# Sequence variants of a minibinder against the RelE toxin

The target is the mRNA-degrading endonuclease RelE from Pseudonocardiaceae.

Target sequence: MYDITTDGEVEAQIDALPAELLPYLAQLFDVLELVPWNSDPYNEALPGGIMRKLLFGPTGRTAEAIFLIVEDQQRVDILRITWIHGTVNFPV

Starting binder: MSENEQIIGYLIEELGKILPQADIDREKVVREFVELGEIIVRIMRQAGADLEILDELEEALSREDITYDEVVKIYDIFKPLYPELVERSRRRQ

This is the structural model for those sequences.
Amino acid sequence: MYDITTDGEVEAQIDALPAELLPYLAQLFDVLELVPWNSDPYNEALPGGIMRKLLFGPTGRTAEAIFLIVEDQQRVDILRITWIHGTVNFPV
Amino acid sequence: MSENEQIIGYLIEELGKILPQADIDREKVVREFVELGEIIVRIMRQAGADLEILDELEEALSREDITYDEVVKIYDIFKPLYPELVERSRRRQ
């Protein structure tokens, strides 16, 4: 099980999310704690790279998390959380 | 070496690995470089770096019309910052 870390900027990014996204963020953290490698590589040329990304939110694509997997320390460092408002909205 | 300094070093190496992908998709490379560059500047400040160049880098990265040529120049600025950051951090401890 992995420990998830955030910094002050990431915590501010979380606080800025619409409240409806918070349950999806909690589900994302559950995934990261158990199976963080079940994610997309940030750089597709490095499929085994430790910098990863995942989408979360209603319909599955409303926000994005960028994180590092530090396997030696069983830790996931959240680098950025971005609300992708209007990018994958209705009617898609 | 602190946790933030290790993260900064990894991210600067990732910037260097992204740039050659411009042969495939230049716009994607510019977007990813800007995204990572902004993260690097933030973490450098969190690590205690008080470098005036960071303000200039953040301003350059925030431009919506930034070009690949400008991104390459910014990378040349980032490369030496990591060794300097580590050295200054050790002096402040």

All structures here, and the effects of every sequence change, come from computational prediction rather than measurement.

## 1. K17Y+E32D

All told, the K17Y+E32D variant is predicted to bind more strongly than the start, and it becomes the working design. In helix 1, Tyr17 lies against target Leu46, as the lysine did. In helix 2, the shorter Asp32 still touches target Tyr42 and adds a backbone hydrogen bond to it. Either mutation could account for the gain.

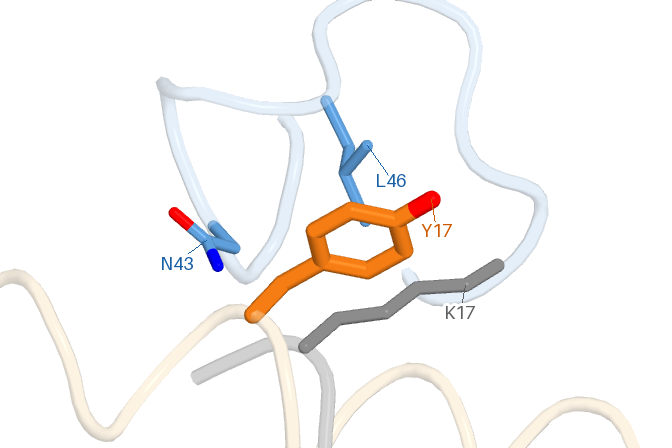
K17Y beside target Asn43 and Leu46, with the old side chain gray, the new one orange and target residues blue. Dashes in these pictures mark polar contacts in a single prediction; the description keeps to bonds found in a majority of the models.

## 2. D32V+I39S

Computed for D32V+I39S: much weaker binding, with no reliable placement of the binder. In the working design, Asp32 meets target Tyr42, while Ile39 rests on target Leu79 and Arg80. A small, polar serine probably covers that surface poorly, though valine may share the blame.

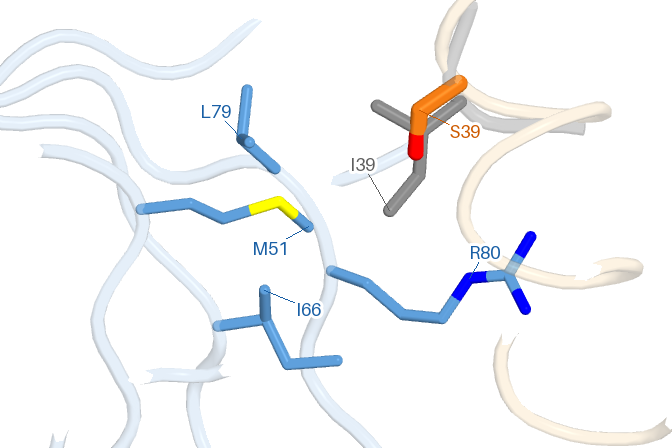
I39S overlaid on the earlier pose, near target Met51, Ile66, Leu79 and Arg80.

## 3. D32Y

With D32Y, predicted binding comes out far weaker than for the working design. The complex is too uncertain to show what replaces the aspartate's contacts with target Tyr42. An aromatic ring may simply be too bulky for this spot.

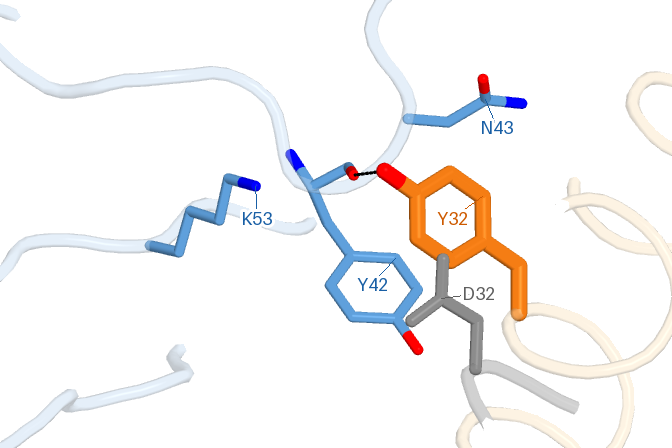
D32Y with target Tyr42, Asn43 and Lys53.

## 4. E3D+R42Y

The E3D+R42Y variant is expected to bind far more weakly, and its position on the target is unresolved. Both original residues form salt bridges: binder Glu3 with target Arg75, and binder Arg42 with target Asp7 and Glu9. Aspartate shortens the reach of one, and tyrosine removes the charge of the other.

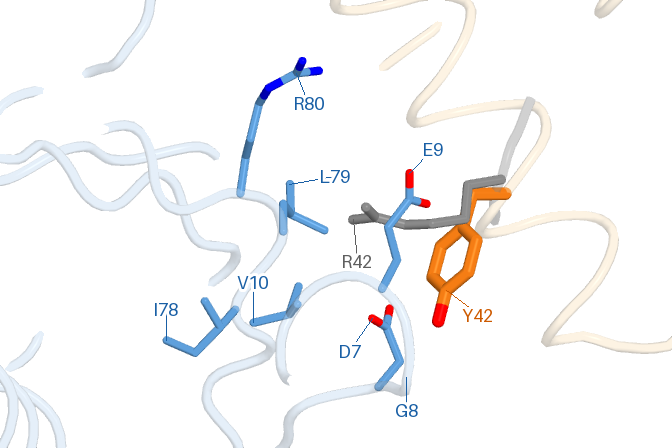
R42Y near target Asp7, Glu9 and Leu79.

## 5. Y10I+R42I

For Y10I+R42I, the computation gives much weaker binding and no trustworthy complex. Binder Tyr10 had rested on target Gly49 and Ile50, hydrogen bonding to the Ile50 backbone, while binder Arg42 bonded to the backbone of target Leu79. Isoleucine side chains can supply neither those bonds nor the arginine's salt bridges.

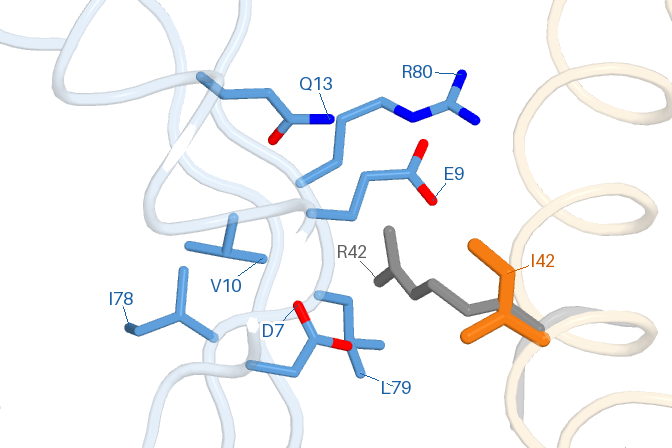
R42I overlaid on the earlier pose, near target Asp7, Glu9 and Leu79.

## 6. Q21M+Q46M

With Q21M+Q46M, modelled binding is weaker than for the working design. Binder Gln21 and Gln46 hydrogen bond to target loop residues Asn43 and Asp7, respectively. Methionine is similar in size but lacks the amide, so lost polar contacts are a plausible cause, although the variant's docking is uncertain.

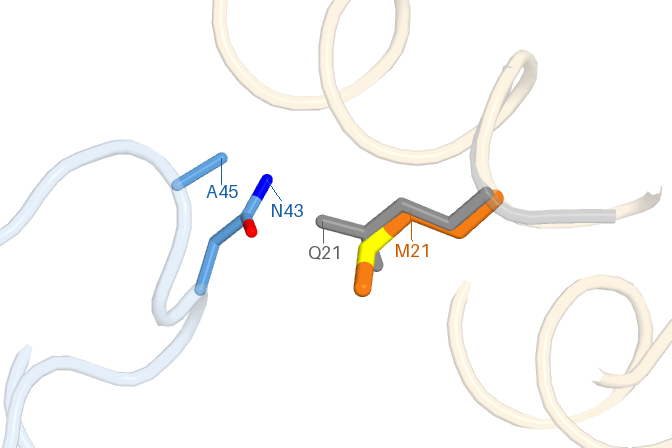
Q21M beside target Asn43 and Ala45.

## 7. I18V+D32E

Overall, the I18V+D32E variant is predicted to bind more weakly. Binder Ile18 grazes target Tyr42 and Asn43, whereas the smaller valine only brushes Asn43. Binder Glu32 keeps the backbone hydrogen bond to target Tyr42 but no longer packs against it. Thinner coverage of that ring may explain the decline.

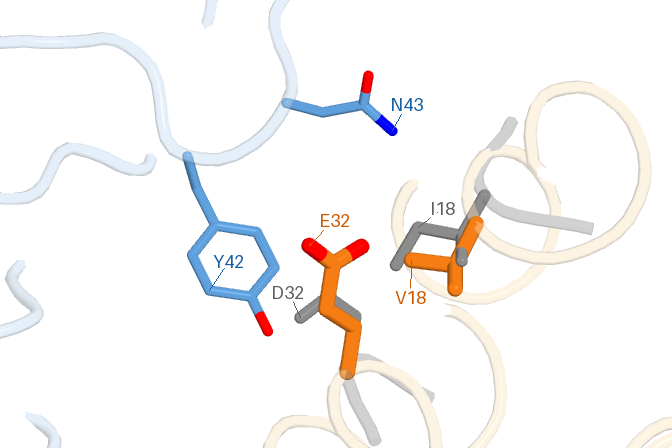
I18V and D32E around target Tyr42 and Asn43.

## 8. Y10E

Computed for Y10E: far weaker binding, without a dependable bound structure. This trial isolates binder Tyr10, which covers target Gly49 and Ile50. A charged glutamate is costly to pull out of water and probably makes a poor substitute for a ring on this nonpolar patch.

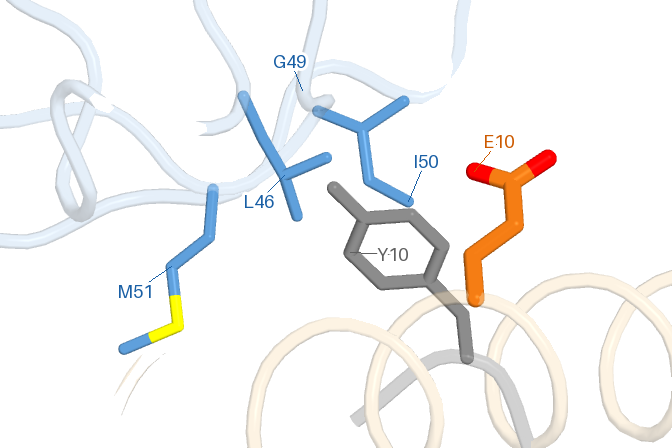
Y10E with target Leu46, Gly49, Ile50 and Met51.

## 9. R42Y

With R42Y alone, predicted binding falls far below that of the working design, and no clear arrangement emerges. A loss like that in trial 4 therefore does not require E3D. Neutral tyrosine presumably cannot reproduce the arginine's links to target Asp7, Glu9 and the Leu79 backbone.

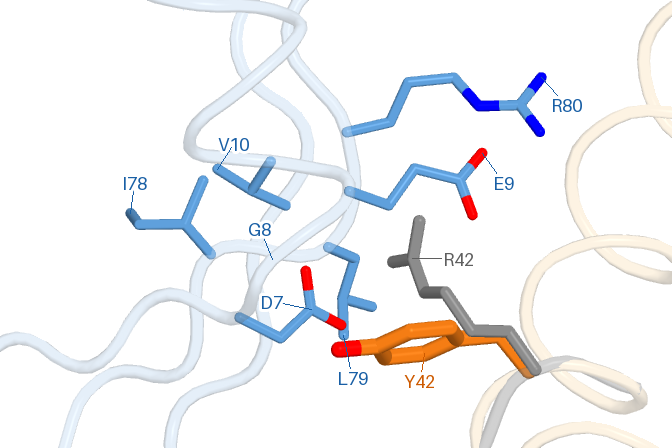
R42Y overlaid on the earlier pose, with target Asp7, Glu9 and Leu79.

## 10. Q21G+D32G

The Q21G+D32G variant is expected to bind more weakly, and it cannot be placed with confidence. Glycine removes the side chains that meet target Asn43 and Tyr42. It also tends to destabilize helices, so the binder's own structure may suffer too.

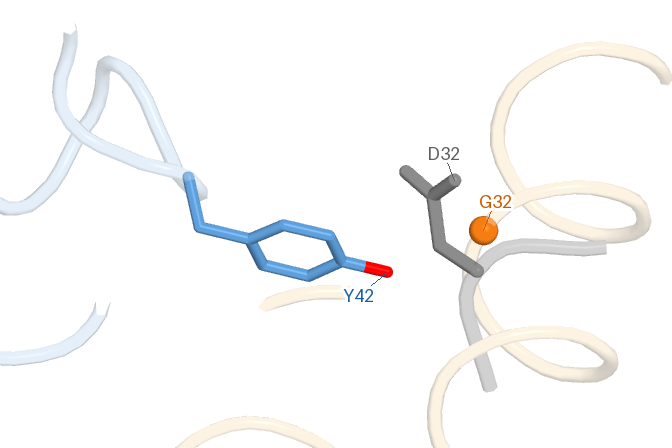
D32G next to target Tyr42.

## 11. E35R

The prediction for E35R is much weaker binding, with no settled pose. Binder Glu35 sits near target Glu64, so charge reversal might look attractive. However, it also hydrogen bonds to target Tyr42 and lies against Ile66 and Arg80. Arginine probably disrupts that fit and is repelled by target Arg80.

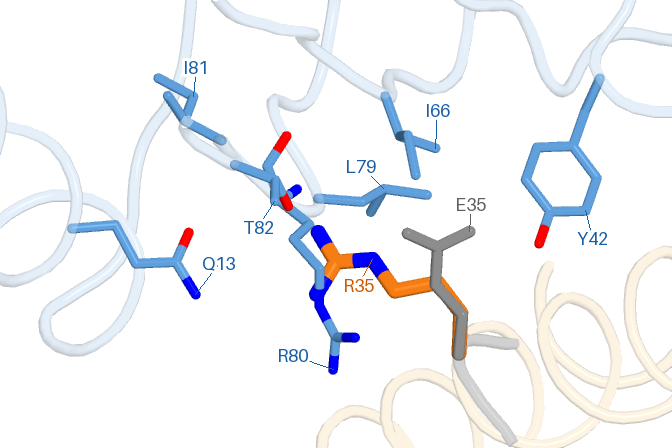
E35R overlaid on the earlier pose, near target Tyr42, Ile66 and Arg80.

## 12. E38R+R42H

With E38R+R42H, computed binding comes out far weaker than for the working design, and the geometry is unreliable. Binder Glu38 had paired with target Arg80, which an arginine should repel. Histidine at binder position 42 is short and mostly neutral, an unlikely partner for target Asp7 and Glu9.

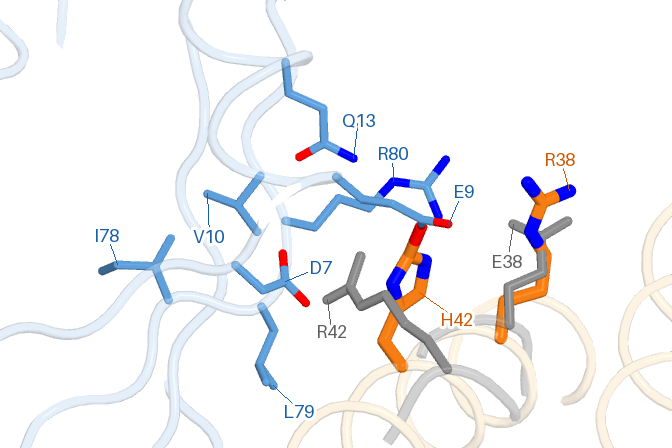
E38R and R42H with target Asp7, Glu9, Leu79 and Arg80.

## 13. I7M+L36V

All told, the I7M+L36V variant is predicted to bind far more strongly, and both mutations join the working design. Flexible Met7 keeps the isoleucine's contact with target Leu68 and also reaches Asp77. Binder Val36 touches target Tyr42 and Met51, where leucine touched only Met51.

Elsewhere, binder Glu3 gains packing and Gln6 a hydrogen bond with target Arg75, and binder Tyr10 meets target Leu68. The backbone hydrogen bonds made by binder Tyr10 and Asp32 disappear, as does the salt bridge to target Glu9. The helices seem to settle into a better fit, but neither mutation can be credited alone.

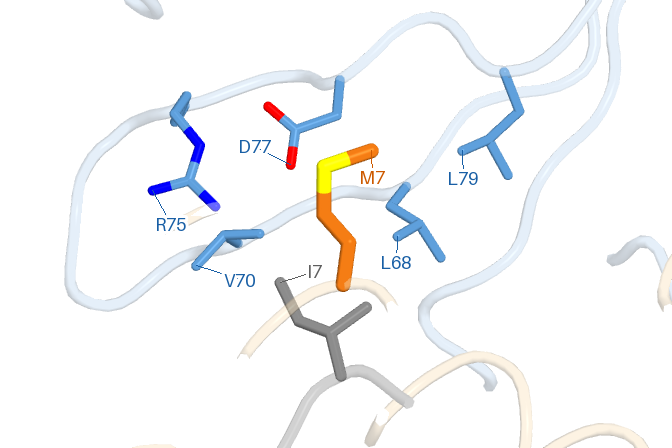
I7M among target Leu68, Val70, Arg75, Asp77 and Leu79.

## 14. E3R

Computed for E3R: tighter binding, so the mutation is carried forward. Binder Arg3 still lies against target Arg75 but gives up the glutamate's salt bridge, so the contacts do not explain the gain. Relief of repulsion is one possibility, since Glu3 sat near target Asp77 in the starting design.

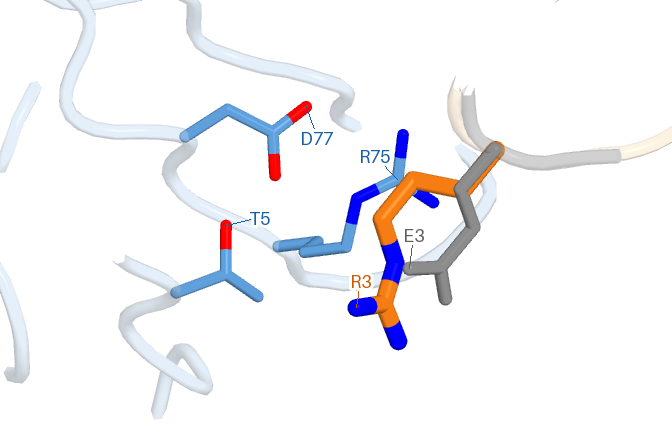
E3R near target Thr5, Arg75 and Asp77.

## 15. R3W+E38D

With R3W+E38D, modelled binding is far weaker than for the working design. Binder Trp3 maintains contact with target Arg75, but Asp38, one methylene shorter than glutamate, loses the salt bridge to target Arg80 and finds no stable partner. Binder Gln6 also loses its hydrogen bond to target Arg75, and binder Leu11 leaves target Leu79. Either the shorter acid or the bulky ring could be responsible.

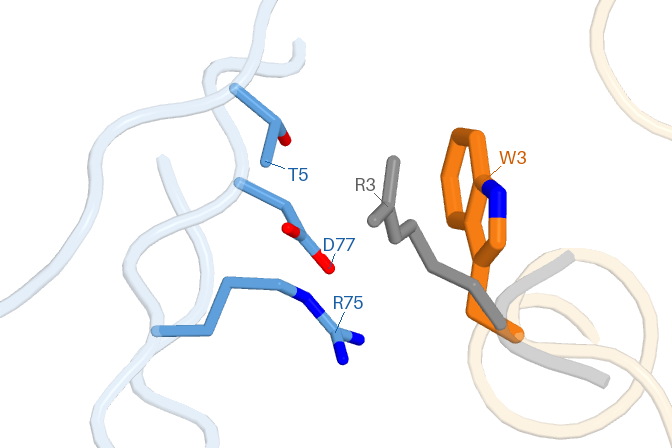
R3W near target Thr5, Arg75 and Asp77.

## 16. M7K+R42F

The M7K+R42F variant is predicted to bind more weakly. Lys7 retains the methionine's contacts with target Leu68 and Asp77. Binder Phe42 still touches target Glu9 but loses the Asp7 salt bridge and the Leu79 backbone bond, and binder Gln46 no longer hydrogen bonds to target Asp7. These losses point toward R42F, without clearing the lysine.

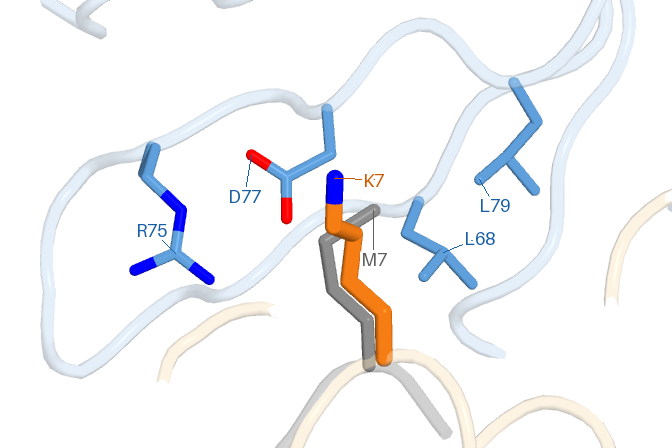
M7K with target Leu68, Arg75, Asp77 and Leu79.

## 17. L11I+Y17F

For L11I+Y17F, the computed result is much weaker binding. Binder Leu11 nestles against target Met51, Leu68 and Leu79, while isoleucine, branching nearer the backbone, misses Leu68. Binder Phe17 stays on target Leu46 and gains a backbone hydrogen bond to Asn43. That makes L11I the likelier cause, though it is not tested alone.

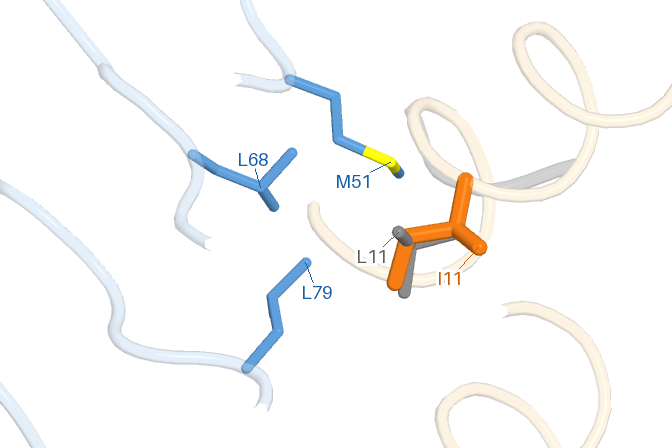
L11I against target Met51, Leu68 and Leu79.

## What this target wants from a binder

The best design overall is E3R+I7M+K17Y+E32D+L36V, with a confidently modelled interface and far stronger predicted binding than the start.

Final binder: MSRNEQMIGYLIEELGYILPQADIDREKVVRDFVEVGEIIVRIMRQAGADLEILDELEEALSREDITYDEVVKIYDIFKPLYPELVERSRRRQ

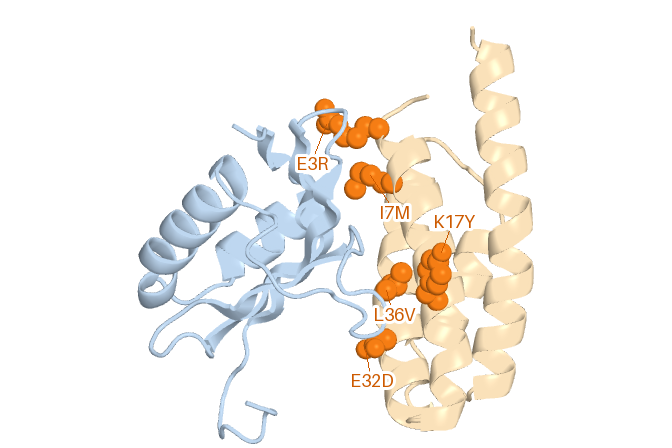
The final complex, with the target pale blue, the binder pale orange and side chains that differ from the start as orange spheres.

The predictions favor a closely fitted hydrophobic center, with binder Met7, Tyr10, Leu11, Val36 and Ile39 covering target Ile50, Met51, Leu68 and Leu79. Beside it, the target loop from Tyr42 to Leu46 is met by the binder's aromatic Tyr17, nonpolar Ile18, hydrogen-bonding Gln21 and compact Asp32.

Along helix 2, they favor complementary charges with enough reach: Glu35 and Glu38 for target Arg80, and Arg42, supported by the Gln46 amide, for target Asp7. In helix 1, arginine is preferred over glutamate at position 3. Single mutations support the choices at binder positions 3, 10, 32, 35 and 42, while the rest depend on paired changes.

The predictions argue against replacing binder Arg42, or placing glutamate at 10, tyrosine at 32 or arginine at 35. Even conservative swaps such as L11I and E38D deserve caution, since both appear in variants with much weaker predicted binding.